Designing a minibinder against a tetratricopeptide repeat protein

How does a small protein hold a surface that mixes aromatic rings, charged side chains and the open edge of a strand? Rings call for nonpolar cover, charges need partners or water, and backbone groups need well-aligned hydrogen bonds. That is the problem for our 69-residue minibinder, whose target is a tetratricopeptide repeat-containing protein from Eubacteriales.

The target sequence: MLEQYLSRNNYEECIKSAIYNLKIDNLDKAMNYLHDALCQNGSSGEVHNLLGILYEKKGDLNLAAKHYRASSDLDPTLQASNINLERVTSYKYMYIEENIDYGEFKAIYKPCYKIVYDSLNIGRLKKNQK

The starting binder: SEFEAMNLVFEIEDALAELKRRNGPGPFKIIVTSEDGEELVLDFLLRPGDSAKLSKAQIQEVEAWLAQQ

Predicted starting complex, target first:
Amino acid sequence: MLEQYLSRNNYEECIKSAIYNLKIDNLDKAMNYLHDALCQNGSSGEVHNLLGILYEKKGDLNLAAKHYRASSDLDPTLQASNINLERVTSYKYMYIEENIDYGEFKAIYKPCYKIVYDSLNIGRLKKNQK
Amino acid sequence: SEFEAMNLVFEIEDALAELKRRNGPGPFKIIVTSEDGEELVLDFLLRPGDSAKLSKAQIQEVEAWLAQQ
Repeated sequence: MLEQYLSRNNYEECIKSAIYNLKIDNLDKAMNYLHDALCQNGSSGEVHNLLGILYEKKGDLNLAAKHYRASSDLDPTLQASNINLERVTSYKYMYIEENIDYGEFKAIYKPCYKIVYDSLNIGRLKKNQK
Repeated sequence: SEFEAMNLVFEIEDALAELKRRNGPGPFKIIVTSEDGEELVLDFLLRPGDSAKLSKAQIQEVEAWLAQQ
């Protein structure tokens, strides 16, 4: 129980970091975080969806599809992997970053900024002290 | 650090999503002010159906700005 709890917290940080690094195309760092996450949860649908994205960004669509399919098998409720699998197996496939579904992991963090809306169109974030 | 940038990006995206929720689609501006008063200004044009997400270039702007703080 304690080991599972500790693994889950470290796991979530690995997932968050992997997503961030994939978005900035730092594939080496993303792979490292994904390996760490997989070591903690060897049957993670989330990790396999992100590995699919990593291999898609590398241009290996066959391996990407295998990971997206594994993700869907491991977690049928994760719609991101189904969306991604349909994209990369489409005969009209084009790589478009905005179409990639990361499965958006909700970050657990303490807000460091206070937000004030000056007008209808403007948001101001000002760093505050707790 | 990487975590500081990641968290700020998420906070900016939350603010942008709230602006879109309040006002509908349109141009928006997010201004981030450091403790020393330095400002980062990000401009967005959100059309109907657009997500309140930063582009890769905008994320890199956030990273560069934080490195100077």

Every structure and binding outcome here is computed, and none is measured. Each mutant is made from the best design so far, which we call the parent.

Is N7M+E18A+R22F expected to enhance affinity or reduce it? It is expected to reduce it. Three polar residues in the binder's first helix turn nonpolar, but neither design docks reliably, so contacts cannot tell us why.

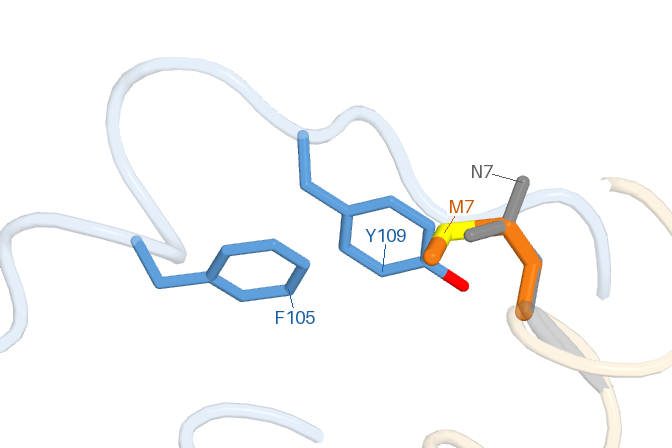
N7M near target Phe105 and Tyr109, with the parent overlaid on the mutant's pose, the old side chain gray, the new orange and target residues blue. Throughout, dashed lines are the polar contacts of just the one model drawn; some don't hold up in repeat predictions, and the text doesn't count them.

Does Q68S improve recognition of the target? No, predicted recognition is about the same. A polar side chain shortens near the end of the binder's second helix, and the binding arrangement stays uncertain.

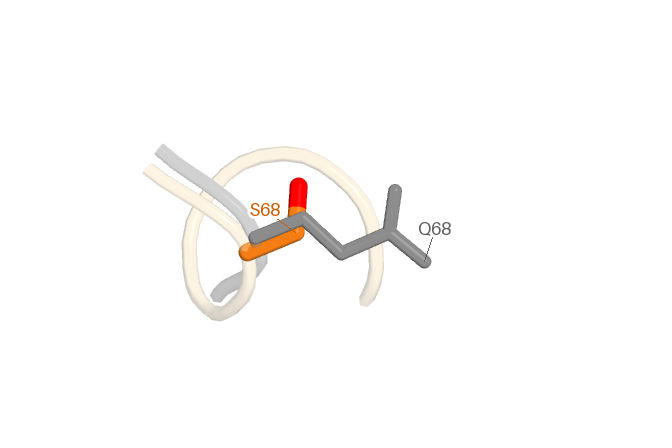
Q68S, with no target residue close enough to draw.

Would you expect M6Q+E11Q to loosen the binder's hold? No, the modelled hold is essentially unchanged. This mutant does find a defined position. Its Gln6 rests on target Tyr20, while its Gln11 meets target Tyr109, Pro111, Tyr113 and Leu125 and hydrogen-bonds to the target backbone. With no clear gain, we keep the parent.

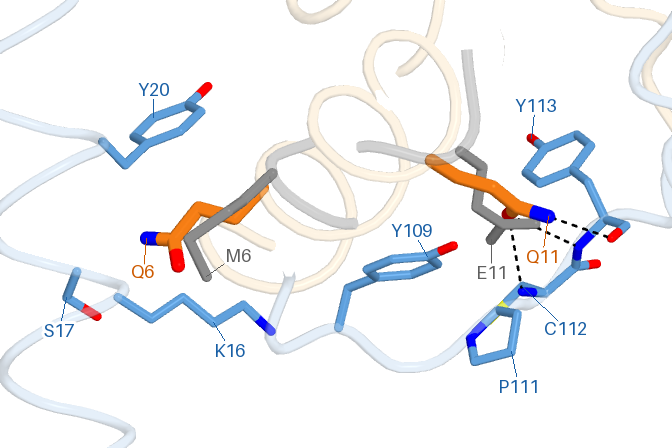
M6Q+E11Q with target Lys16, Tyr20, Tyr109, Pro111 and Tyr113.

Relative to the parent, is L8I+I30L+V32A a tighter or a looser binder? Looser, by prediction. Reshaping nonpolar side chains in the first helix and first strand may disturb the binder's own packing, though we have no dependable complex to check.

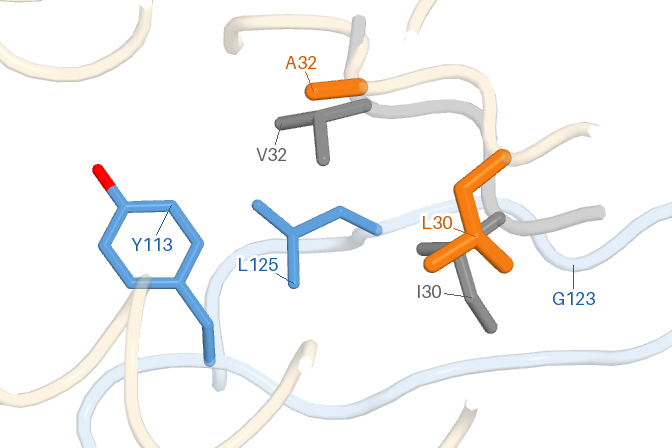
I30L+V32A with target Tyr113, Gly123 and Leu125.

Would I12D+L19R+R22Q bind more weakly than the parent, or more strongly? More weakly, the model suggests. Two hydrophobic residues of the first helix become charged, which would be costly if they are buried. Again the docking is unresolved.

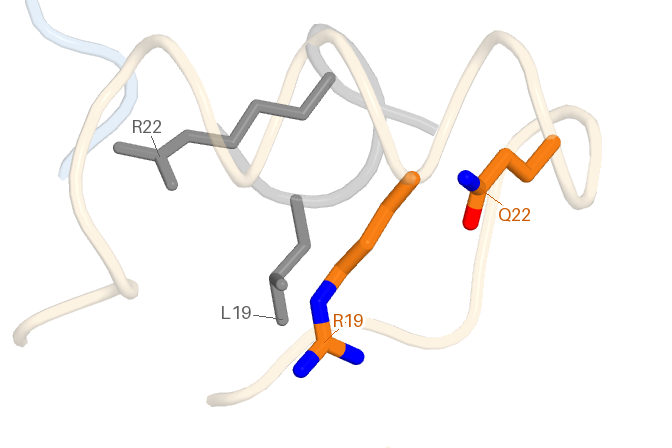
L19R+R22Q in an overlay, with no target residue close enough to draw.

Should we expect E2N+M6L+L8M to raise affinity or lower it? We should expect it to fall. The first helix loses a charge and has two nonpolar side chains exchanged, with no trustworthy contacts to explain the result.

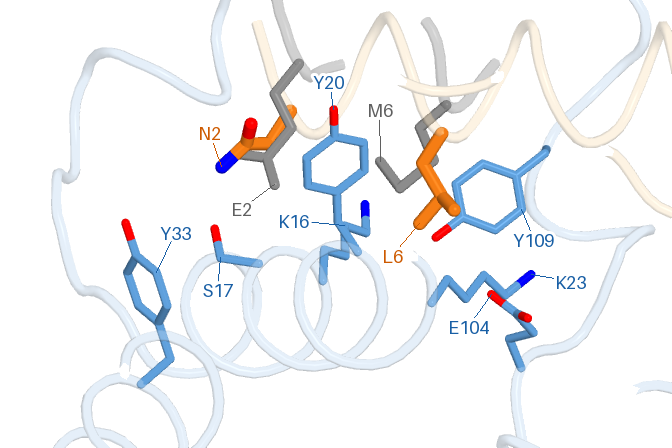
E2N+M6L with target Lys16, Ser17, Tyr20 and Lys23.

Does W65I confer better recognition? No, computed recognition worsens. The large ring in the binder's second helix may support its fold, but that is a guess, since neither design settles convincingly on the target.

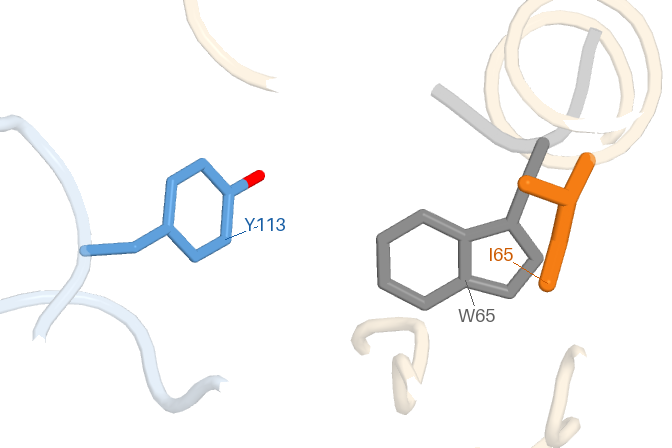
W65I beside target Tyr113.

Would you expect F28S+K29L to loosen the hold? Yes, it is predicted to loosen. The first strand gives up a ring and a positive charge, and the placement is too uncertain to assign a cause.

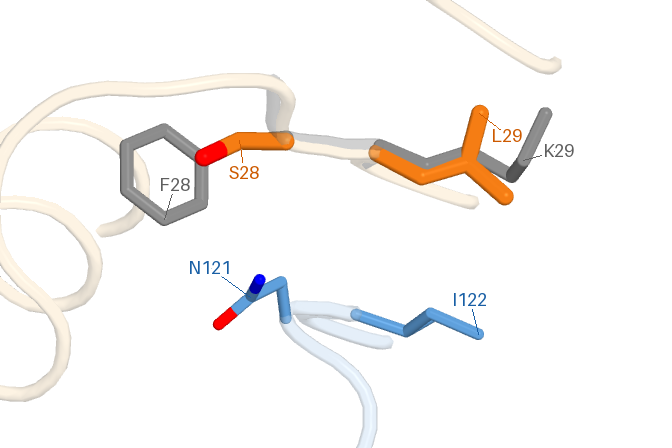
F28S+K29L in an overlay near target Asn121 and Ile122.

Is V32A alone tighter or looser than the parent? Neither, as predicted affinity roughly matches. The mutant takes a defined position in which its Ala32 just grazes target Leu125. This hints that the earlier loss with L8I+I30L+V32A involves the other mutations.

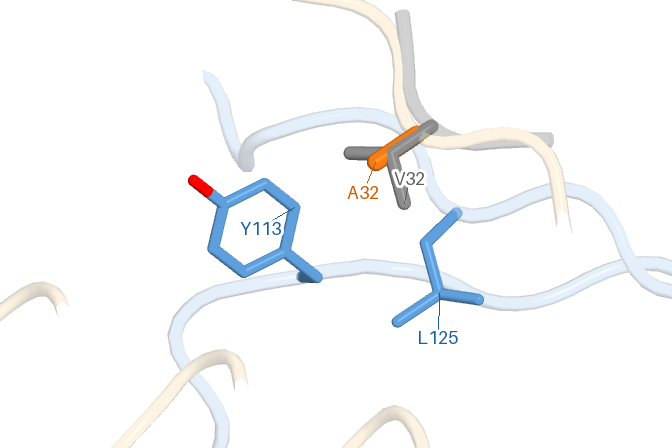
V32A with target Tyr113 and Leu125.

Would N7D+F28I bind more weakly or more strongly? Far more strongly, according to the prediction, and it becomes the parent. Where the starting binder has no settled position, binder Asp7 now forms salt bridges with target Arg8 and Lys16 and lies against Cys112, despite the like charge of nearby target Glu13. Binder Ile28 only brushes target Asn121. Charge pairing plausibly anchors the helix, although neither mutation is tested alone.

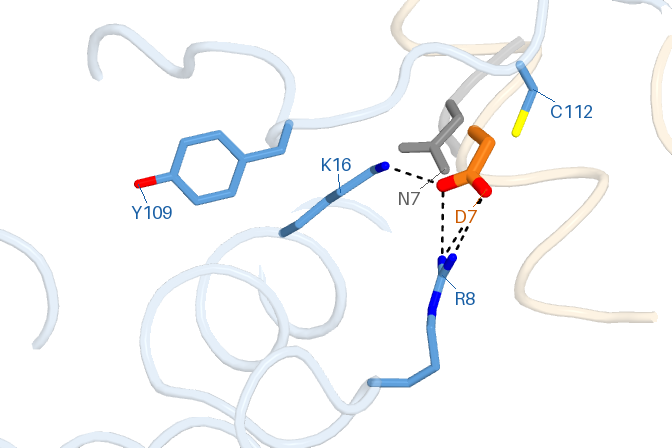
N7D with target Arg8, Lys16, Tyr109 and Cys112.

Is F3Y+E11Q expected to enhance affinity or reduce it? The expectation is a reduction. Binder Phe3 lies against target Arg8, whereas Tyr3 meets target Cys112. Binder Gln11 gains target Leu125 but loses the glutamate's contacts with Cys112. Binder Glu4 and Asp7 add hydrogen bonds, yet Asp7 loses its bridge to target Arg8, so the rearrangement may cost more than it returns.

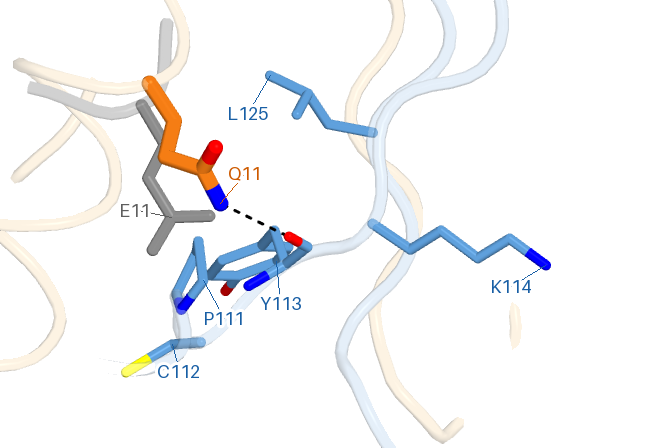
E11Q with target Pro111, Cys112, Tyr113 and Leu125.

Does L8M improve recognition? No, predicted recognition is far worse. Binder Leu8 sits against target Tyr113, and with methionine the complex is no longer well defined. The branched leucine probably fits beside that ring better than a longer, more flexible chain.

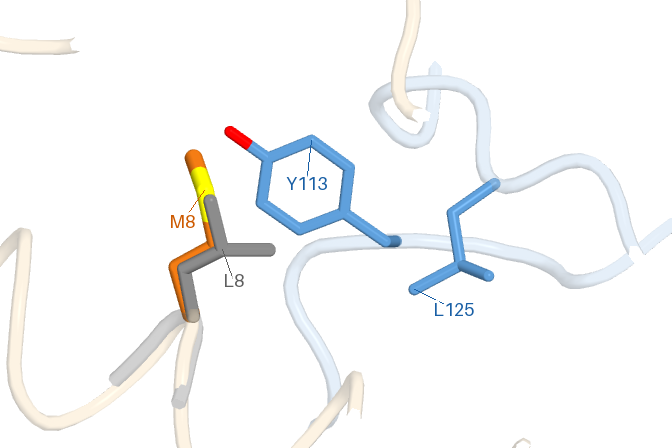
L8M with target Tyr113 and Leu125.

Would you expect E11Q+L19F+E63Q to loosen the hold? Yes, the modelled hold loosens greatly. In the parent, Glu11 hydrogen-bonds to the target backbone, Leu19 nestles against target Tyr117 and Asn121, and Glu63 hydrogen-bonds to target Tyr20. The mutant has no reliable placement. Crowding by the new ring or an altered bond to Tyr20 could contribute.

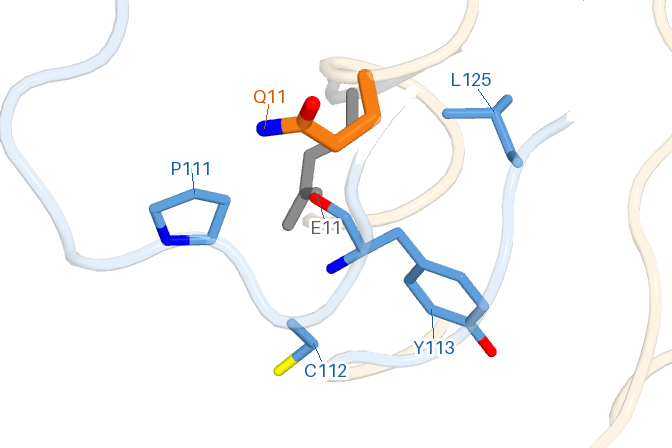
E11Q among target Pro111, Cys112, Tyr113 and Leu125.

Against the parent, is F10E+N23L tighter or looser? Much looser, by computation, and its docking becomes uncertain. Binder Phe10 covers target Lys16 and Ile19, while binder Asn23 hydrogen-bonds to target Asn121. Glutamate puts charge into a nonpolar contact and leucine's side chain cannot hydrogen-bond, so either could be responsible.

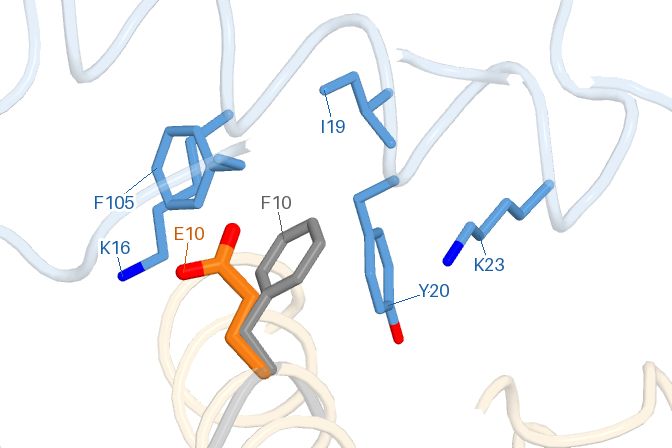
F10E laid onto the parent's pose, with target Lys16, Ile19, Tyr20 and Lys23.

Would R22Y+L66V bind more weakly or more strongly? Far more weakly, the model predicts, with no clear binding arrangement left. In the parent, Arg22 lies along target Tyr117 and Leu66 scarcely reaches target Tyr113. A rigid ring may fit poorly in place of arginine, or valine may unsettle the second helix.

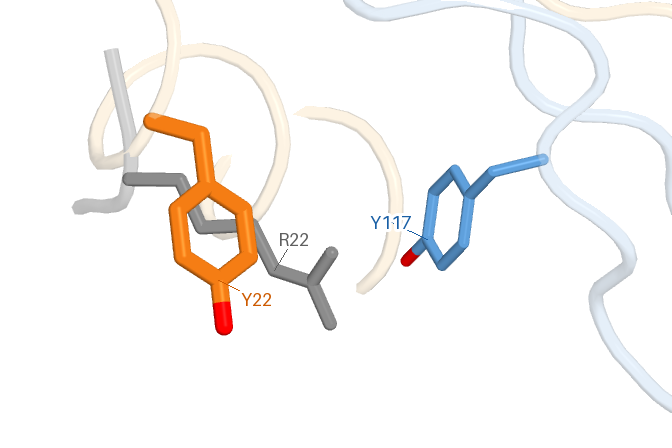
R22Y beside target Tyr117.

Is E11Q alone expected to enhance affinity or reduce it? It is expected to enhance it greatly, and we carry it forward. Like the glutamate, binder Gln11 contacts target Pro111 and Tyr113 and bonds to the Tyr113 backbone. It gives up target Cys112 but adds Tyr109 and Leu125. Binder Asp7 and Phe10 gain packing too, while contacts with target Arg8 disappear. A neutral amide is probably easier to bury here than a carboxylate. The earlier mutants containing E11Q show no gain, which suggests that accompanying mutations, or a different parent, can mask its benefit.

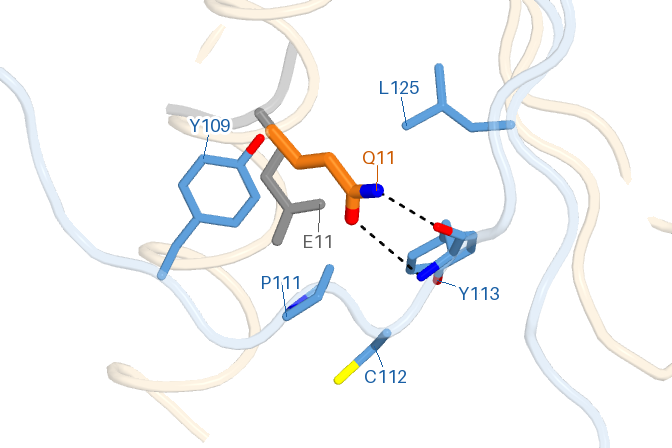
E11Q with target Tyr109, Pro111, Cys112, Tyr113 and Leu125.

Does A5L+E13L+S34D confer better recognition? Yes, predicted recognition improves, and this mutant becomes the parent. Binder Glu13 makes a salt bridge with target Lys23, whereas Leu13 packs against that lysine, presumably along its hydrocarbon stem. Binder positions 5 and 34 remain at the fringe, by target Tyr20 and Lys127. Binder Phe10 gains contact with target Ile19 and Lys23, and binder Gln11 bonds to the backbone of target Cys112. These gains may outweigh the lost salt bridges, including those of binder Glu2 and Glu4, but no single mutation can take the credit.

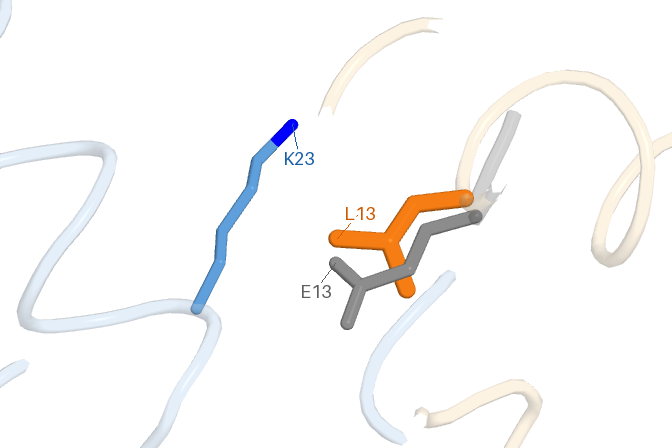
E13L in an overlay beside target Lys23.

Would you expect L5V to loosen the hold? No, the predicted hold is about the same, and the parent stays. Leucine and valine both merely skim target Tyr20, which probably explains the indifference.

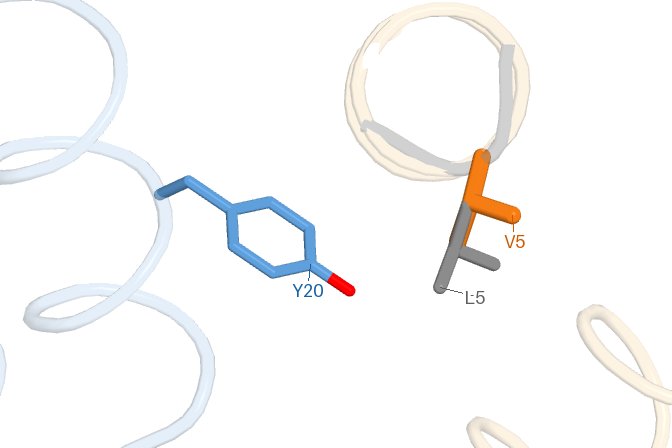
L5V beside target Tyr20.

The best design therefore carries A5L+N7D+E11Q+E13L+F28I+S34D. It has a confidently modelled interface and is predicted to bind far better than the start.

Its sequence: SEFELMDLVFQILDALAELKRRNGPGPIKIIVTDEDGEELVLDFLLRPGDSAKLSKAQIQEVEAWLAQQ

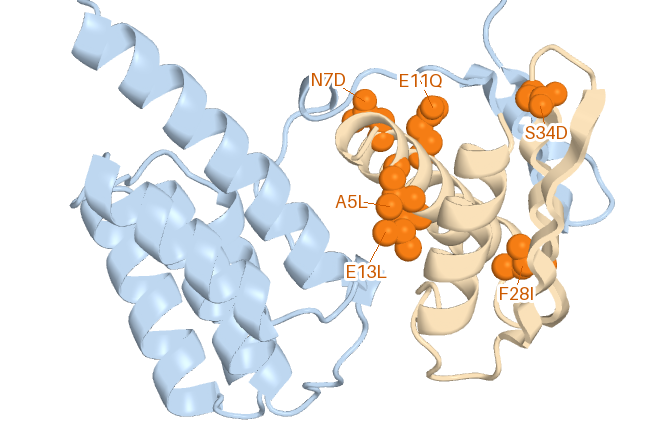
The final complex, with the target pale blue, the binder pale orange and side chains that differ from the start as orange spheres.

So what does this target want? The predictions favor a binder helix with an acid at position 7 for target Lys16 and a neutral amide at 11 for the backbone of target Cys112 and Tyr113. Around these they favor nonpolar packing: binder Leu8 on target Tyr113, binder Met6, Val9, Phe10 and Leu13 along the target helix bearing Tyr20 and Lys23, and binder Leu19 on target Tyr117. Single mutations support Leu8 and Gln11, while the rest draws on combined mutations and modelled contacts.

The final model also pairs the backbone of binder residues 29, 31 and 33 with the target strand from Asn121 to Lys127. Binder Asn23 hydrogen-bonds to target Asn121, and binder Lys20 and Lys53 pair with target Glu98 and Asp25. The predictions argue against methionine at binder position 8 and glutamate at 11 and, less certainly, against charge at 10, leucine at 23, tyrosine at 3 and aromatic rings at 19 or 22.